Side-chain swaps in a minibinder against the flagellar export/assembly protein LfhA

The starting design was a 67-residue minibinder that laid two helices across a largely helical surface of LfhA, a protein from Pseudomonadota. All structures and binding effects described here were computed and would need testing at the bench.

Target sequence: MSLKDIVTIASTLLESSAVTKDPILLTADVRYALRRAIIHAINGDRQKLAAYTLDNALENILLGALNQSQQAGKVALDSFAVDPNILTQLQNTMPVIQEQMKAKGMPPLLLVTPQLRPLIARYGRLFASNLHVLSYNEVPDDADLTIVGTLA

Starting design: NEEEKYERFFKIIKKIFKKIFREYFKGDGKGGEEFREEMEEFFFMFLELKEIFKLLKKAPEKKNRKQ

The predicted pose of the binder on its target:
Amino acid sequence: MSLKDIVTIASTLLESSAVTKDPILLTADVRYALRRAIIHAINGDRQKLAAYTLDNALENILLGALNQSQQAGKVALDSFAVDPNILTQLQNTMPVIQEQMKAKGMPPLLLVTPQLRPLIARYGRLFASNLHVLSYNEVPDDADLTIVGTLA
Amino acid sequence: NEEEKYERFFKIIKKIFKKIFREYFKGDGKGGEEFREEMEEFFFMFLELKEIFKLLKKAPEKKNRKQ
């Protein structure tokens, strides 16, 4: 871990904490600032970055659940109410994606929209601890990204 | 030496984290449910930062890595 990365964490926390006190949003700002270091740590010197994405229907259901929770007044971006069938779907599919990517020599990676990353990352810690969960804005613009499948 | 430099900056990050914690929990004695929710959000940040540190600590260093 370089001194540059540590300085980046400290400076990002100082700057962002002047705008928001929400720890989930502060985390997102730190991750965005470190996006090149994070991608290098995951992918190494590989030229292509391989990733899964969420199926569009599943993504829309999750975004709908987030919007419904926000209308109820309290937003916990990492724990808003989700249909139990969706939780079972994630529990069954996240480990499979992790193992399929590992078997192909690809670092396990799932890309999601920024609004959903806190929730999906929380479930990734529970169901597939070696699956890297990133938001799309955490992939540098110059990365050679290849979508190899969808989580459905 | 490198370990001493990392330890100094890690202490700075801990200090910033503690400051953010104090400002987020203004200590007005709200109900336990609201405090619990606030603690869970900080726990998310703690776990994410811990994972970032682990990930970047084990990353291979490049000779010509730039800022």

The binder's first helix set Y6, F9, I13, I16 and I20 along a mostly nonpolar strip that included target L3, I6, A10, L13 and L26. Its second helix reached target R31, R117 and R125 with E48, and target M1, A37 and A41 with L55 and L56. Below, residues belong to the binder unless marked as the target's. Each design was made from, and compared with, the best one up to that point, called the parent sequence.

Relative to the parent sequence, Y6F, I20V and F44D made the predicted interaction much weaker. The variant could not be placed reliably on the target. The swaps removed a hydroxyl from Y6, which had hydrogen-bonded to the backbone of target M1, shortened I20 beside target L26, and put a charge where F44 had touched target I24, T27 and D78. Their effects could not be separated.

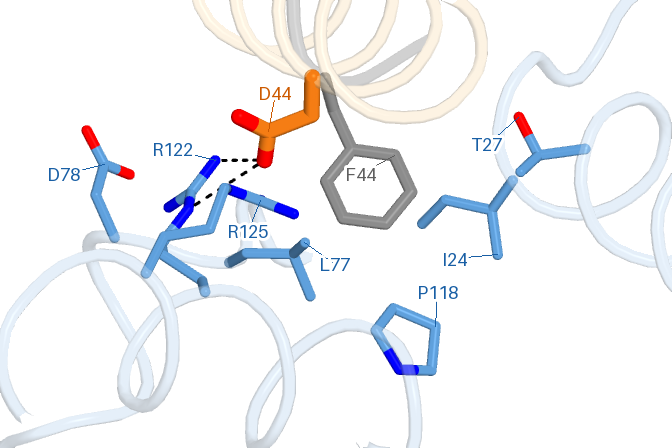
F44D beside target I24, T27, D78 and R125, with the old side chain gray, the new one orange and target residues blue. Dashes in these pictures mark polar contacts in a single prediction; the discussion ignores those that don't recur across predictions.

F9E with Y24A gave what was modelled as a much worse binder, with no dependable placement. F9 had rested against target L3, I6 and V7, and Y24 against target K21 and P23. Losing both aromatic rings may have left the first helix too little grip.

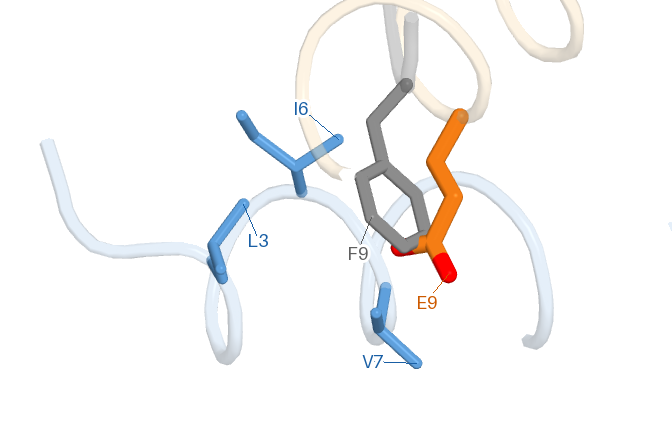
F9E near target L3, I6 and V7, with the variant overlaid on the earlier design's pose.

When edited by F9E and K26E, the binder was expected to bind less strongly. Its position was again uncertain. K26 lay in a loop without lasting target contact, so the only known contacts at stake were those of F9, though a charge reversal in the loop could also have mattered.

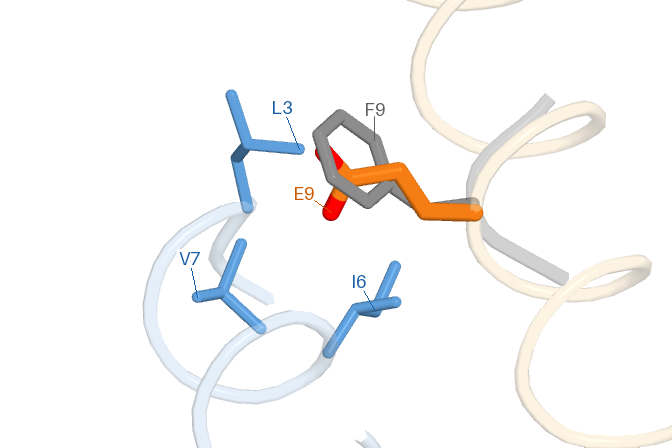
F9E with target L3, I6 and V7.

The next design combined E40K, F44Y and K63E, and was predicted to bind more tightly. K40 formed a salt bridge with target D78, where E40 had made no steady contact. Y44 gave up the broad contacts of F44 and leaned on target R122, while E63 stayed unengaged. Nearby, E41 left the like-charged target D22, gaining a salt bridge to target R122 and a hydrogen bond to the backbone of target L77. Better charge pairing plausibly explained the gain, and all three swaps were carried forward.

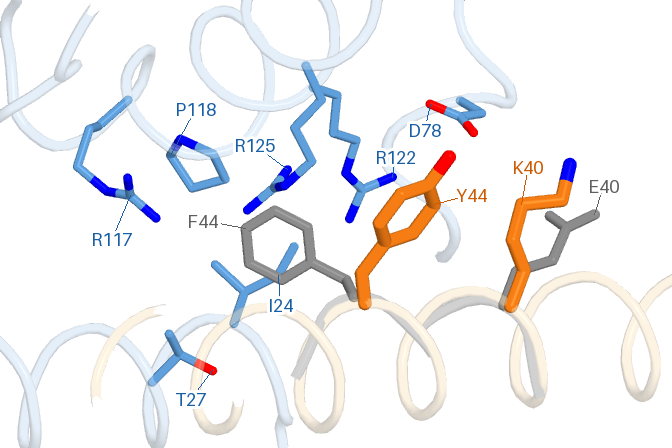
F44Y and E40K among target I24, T27, D78, R122 and R125.

M45A moved predicted binding neither up nor down to any clear degree. Alanine kept the contact with target P23 but lost target L26. New contacts from L49 to target L13 and from I52 to target R31 may have compensated. The parent sequence retained M45.

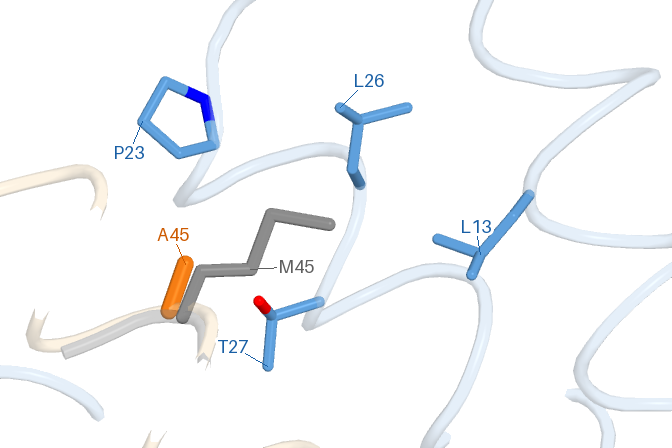
M45A with target L13, P23, L26 and T27.

Against the parent sequence, E37K and E48D weakened the computed interaction. Position 37 touched target A76 with either side chain. D48, one methylene shorter than glutamate, kept the salt bridges to target R117 and R125 but lost target R31, suggesting that reach mattered here.

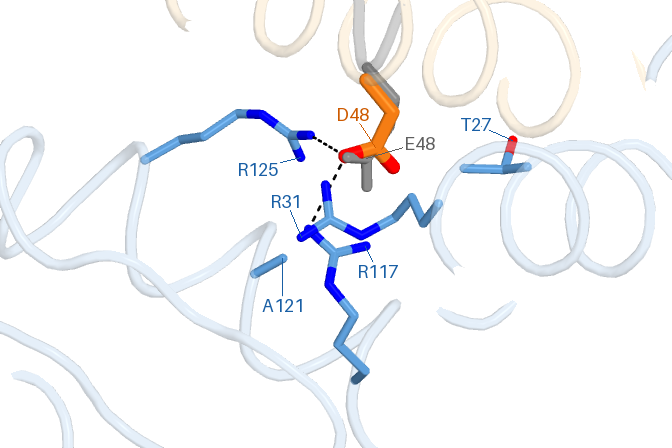
E48D with target T27, R31, R117 and R125.

L49R alone produced a far poorer binder in the prediction, and no trustworthy pose emerged. L49 had lain against target V30. Arginine probably fitted badly because it brought a long, positive side chain to a nonpolar spot near the target's own arginines.

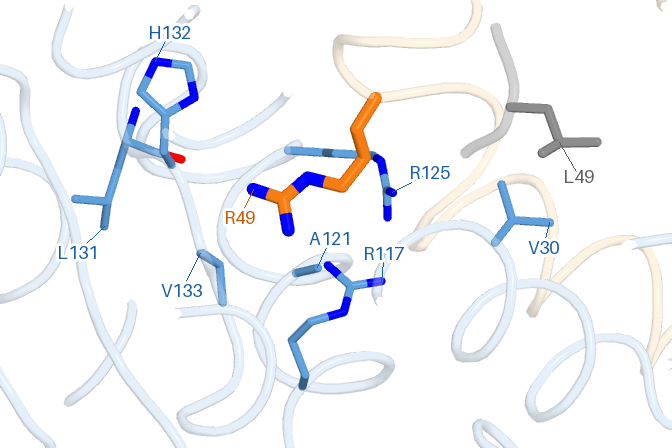
L49R near target V30, R117 and R125, with the variant overlaid on the earlier design's pose.

With E38L, L47Y and L55A, the binder was expected to hold the target much less strongly. Its placement was unresolved. E38 had touched target V75, and L47 had no regular partner in this parent sequence. Alanine at 55 would cover less of target A41 and I42 than leucine had, but that loss was not tested separately.

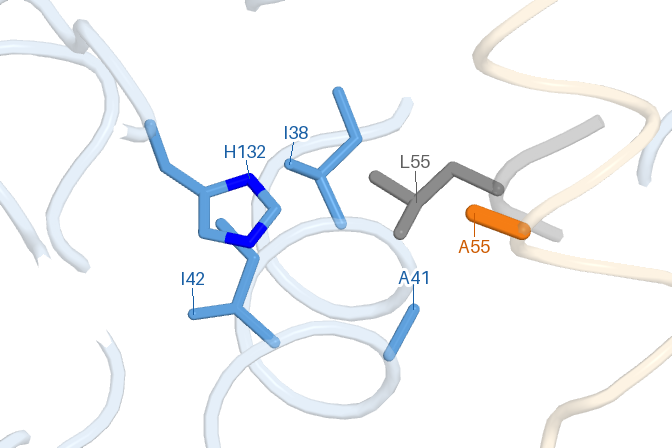
L55A with target I38, A41 and I42.

I12R and E48D were evaluated together, and the result was a looser predicted binder. Position 12 made no sustained contact before or after. This time D48 kept all three salt bridges, while L56 lost target L34 and I38. The shorter acid may have held its partners at the expense of the fit farther along the helix.

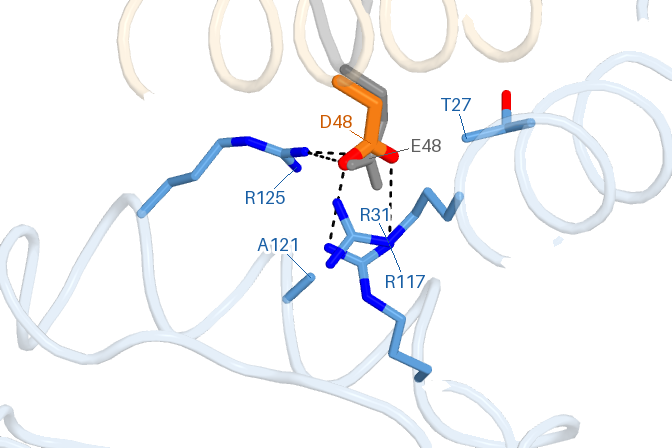
E48D with target T27, R31, R117 and R125.

For I16V with L47E, the direction of predicted binding was downward. Valine still met target L13 and L14 but no longer reached target A10, and E47 found no partner. E41 also lost its bonds to target L77 and R122 and returned to the vicinity of target D22. Either looser packing or poorer charge pairing could have contributed.

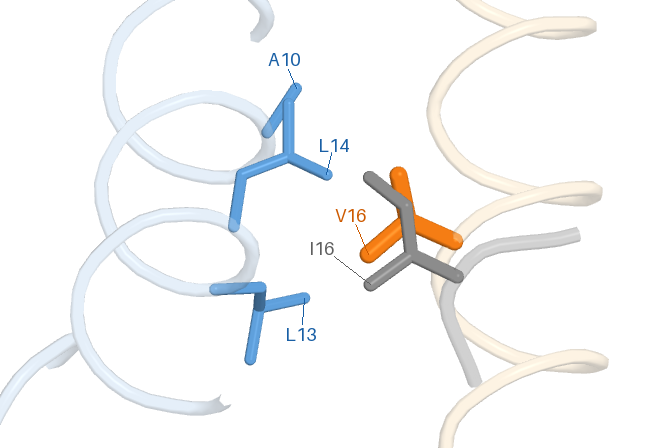
I16V with target A10, L13 and L14.

Compared with the parent sequence, F9E and P60I strengthened the modelled interaction. E9 kept only target I6 of the three residues that F9 had touched. I60 settled against target M1, whereas proline had only grazed target H40, and K66 gained a salt bridge to target D45. Replacing proline may have steadied the end of the second helix. F9E had also appeared in two weaker designs, so its effect may have depended on the accompanying swaps. Both changes were carried forward.

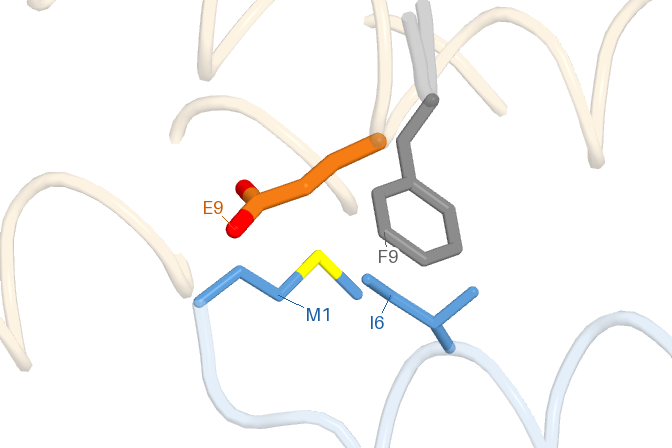
F9E with target M1 and I6, with the old binder overlaid on the new pose.

I20H, L47Q and L49W yielded what was computed to be a much worse binder, with no credible position on the target. I20 had contacted target L13, S17 and L26, L47 target R125, and L49 target V30. Polar groups at 20 and 47 or a bulky ring at 49 could each have disturbed the fit.

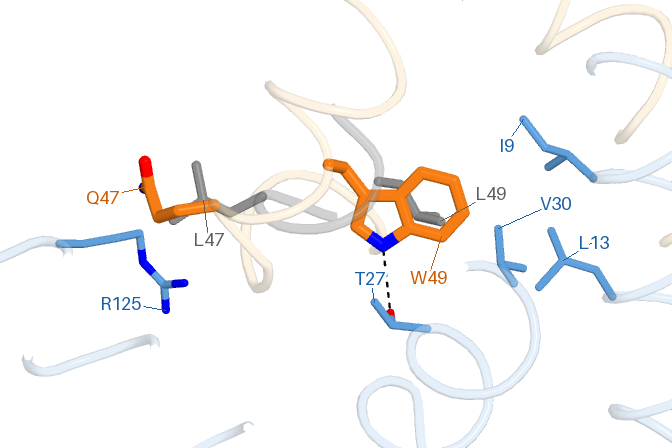
L49W and L47Q with target L13, T27, V30 and R125.

Once edited by Y24F and Y44E, the binder was predicted to bind far less strongly. F24 kept the contact with target K21, and E44 formed salt bridges with target R122 and R125. However, I16 lost target L14, I20 lost target L26, and E41 came close to the like-charged target D22. The new salt bridges apparently did not offset these changes.

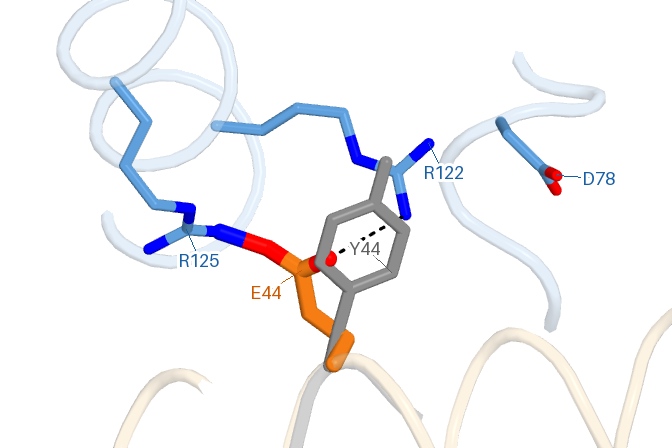
Y44E with target D78, R122 and R125.

I12R was then assessed by itself, and gave a much tighter predicted binder. Isoleucine had only brushed target I6 and A10, whereas arginine lay against target A10. K5 and Y6 gained contact with target L3, and Y6 also with target I6. Arginine's long stem may have suited this edge and helped seat the first helix, a contact absent when it was paired with E48D in an earlier parent sequence. I12R was carried forward.

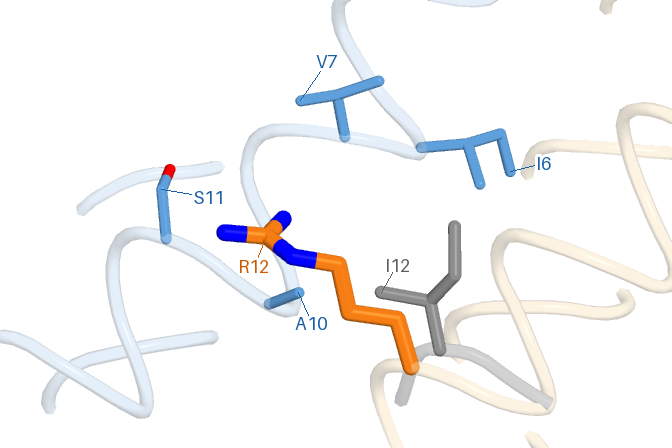
I12R with target I6, V7, A10 and S11.

E51D sent predicted binding sharply downward. D51 kept the salt bridge to target R125, but E48 lost its own bridge to that arginine, L49 lost target L13 and I52 lost target I9. Reaching the same partner with a shorter acid may have shifted the helix.

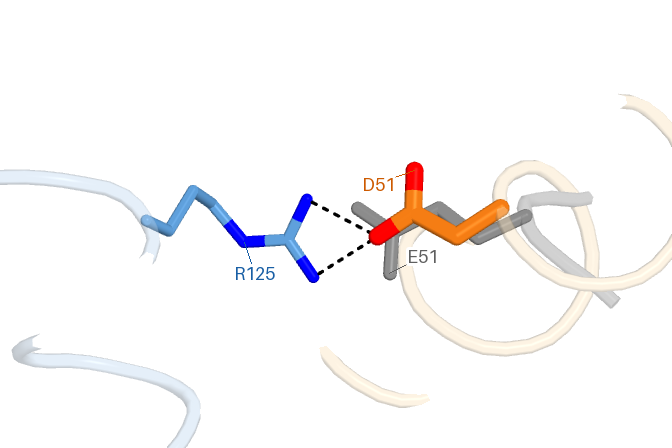
E51D with target R125.

Relative to the parent sequence, I16V and Y24K left the computed interaction much weaker. Valine again failed to reach target A10, and K24 scarcely met target K21, which would tend to repel it. I52 and L56 also lost target I9, suggesting a wider loosening.

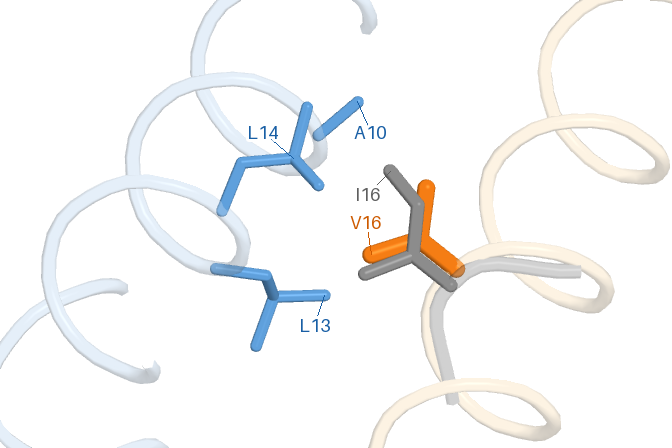
I16V with target A10, L13 and L14.

I16E with E37Y made a much worse binder by prediction. Y37 touched target A76 as glutamate had. E16 lost target A10 and L13 and only skimmed target L14, while R12 also left target A10. A charge on this nonpolar patch was the likelier cause, though it was not isolated.

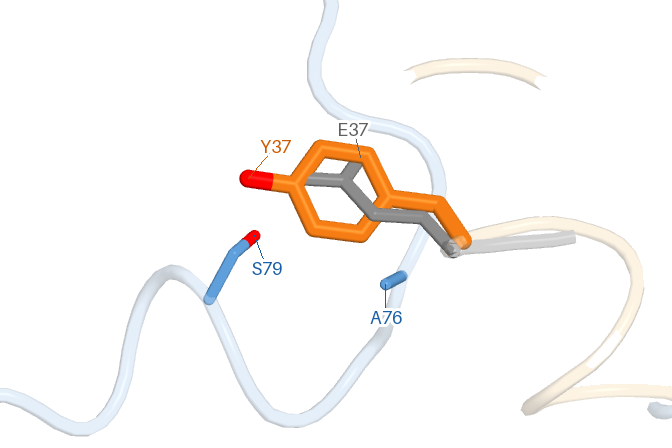
E37Y with target A76 and S79.

Carrying L47E and E48D, the binder was expected to bind much less strongly. No reliable pose was found. L47 had rested on target R125 and E48 had bridged three target arginines, so added negative charge did not appear to substitute for their shape and reach.

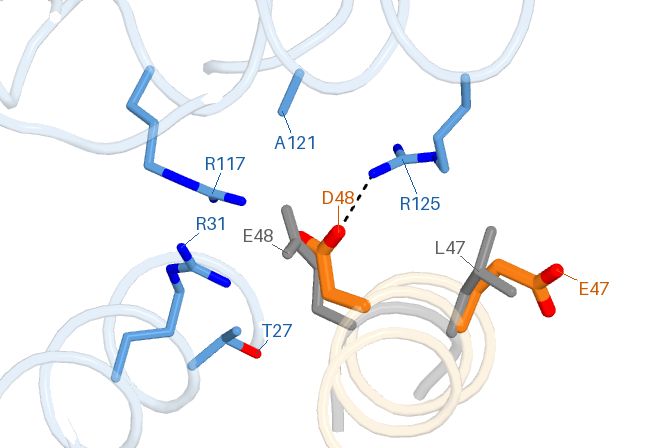
E48D and L47E with target T27, R31, R117 and R125.

E48D was also evaluated alone, and the modelled binder was far looser than the parent sequence. All three salt bridges survived, but L49 lost target L13, I52 lost target I9 and L56 lost target I6. Aspartate therefore seemed to cost nonpolar packing elsewhere, consistent with the decline of every design that contained it.

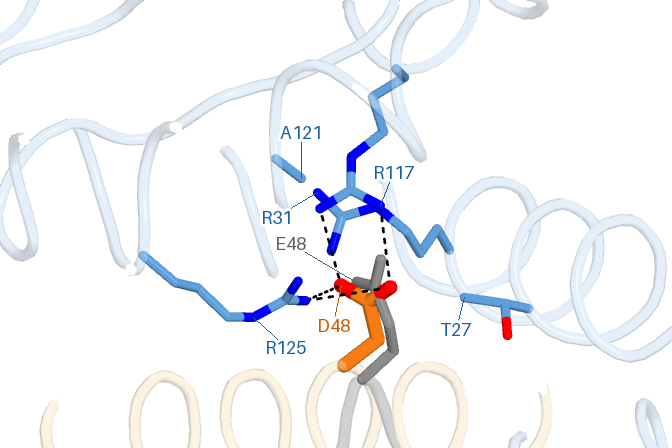
E48D with target T27, R31, R117, A121 and R125.

The best design overall carried F9E, I12R, E40K, F44Y, P60I and K63E. It was predicted to bind far better than the starting design, and its interface was modelled with confidence.

Final design: NEEEKYEREFKRIKKIFKKIFREYFKGDGKGGEEFREEMKEFFYMFLELKEIFKLLKKAIEKENRKQ

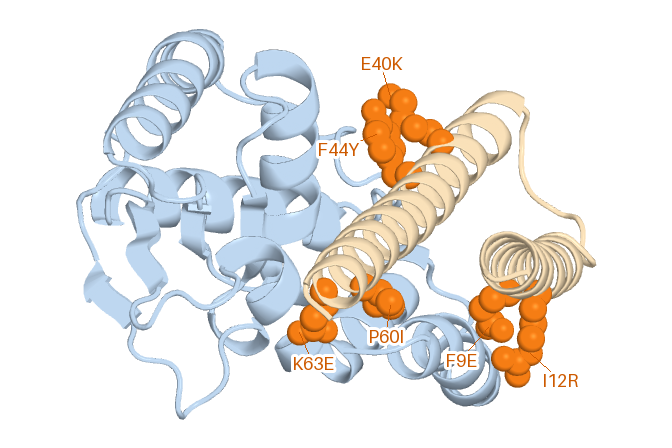
The final complex, with the target pale blue, the binder pale orange and side chains that differ from the start shown as orange spheres.

The predictions favored a nonpolar core of I13, I16, I20, L49, I52 and L56 over target I6, I9, A10, L13, L26 and V30, with arginine at the edge position 12. The target's R31, R117 and R125 were best met by glutamates at 48 and 51, whose length mattered as well as their charge. Lysine at 40 facing target D78, tyrosine at 44 against target R122 and isoleucine at 60 against target M1 were favored as parts of combined swaps, while position 45 tolerated alanine. The clearest changes to avoid were aspartate at 48 or 51 and arginine at 49. Designs with a smaller or charged residue at 16, an acid at 44 or 47, or a replacement for Y24 were also predicted to bind less well, although those swaps were never tested alone.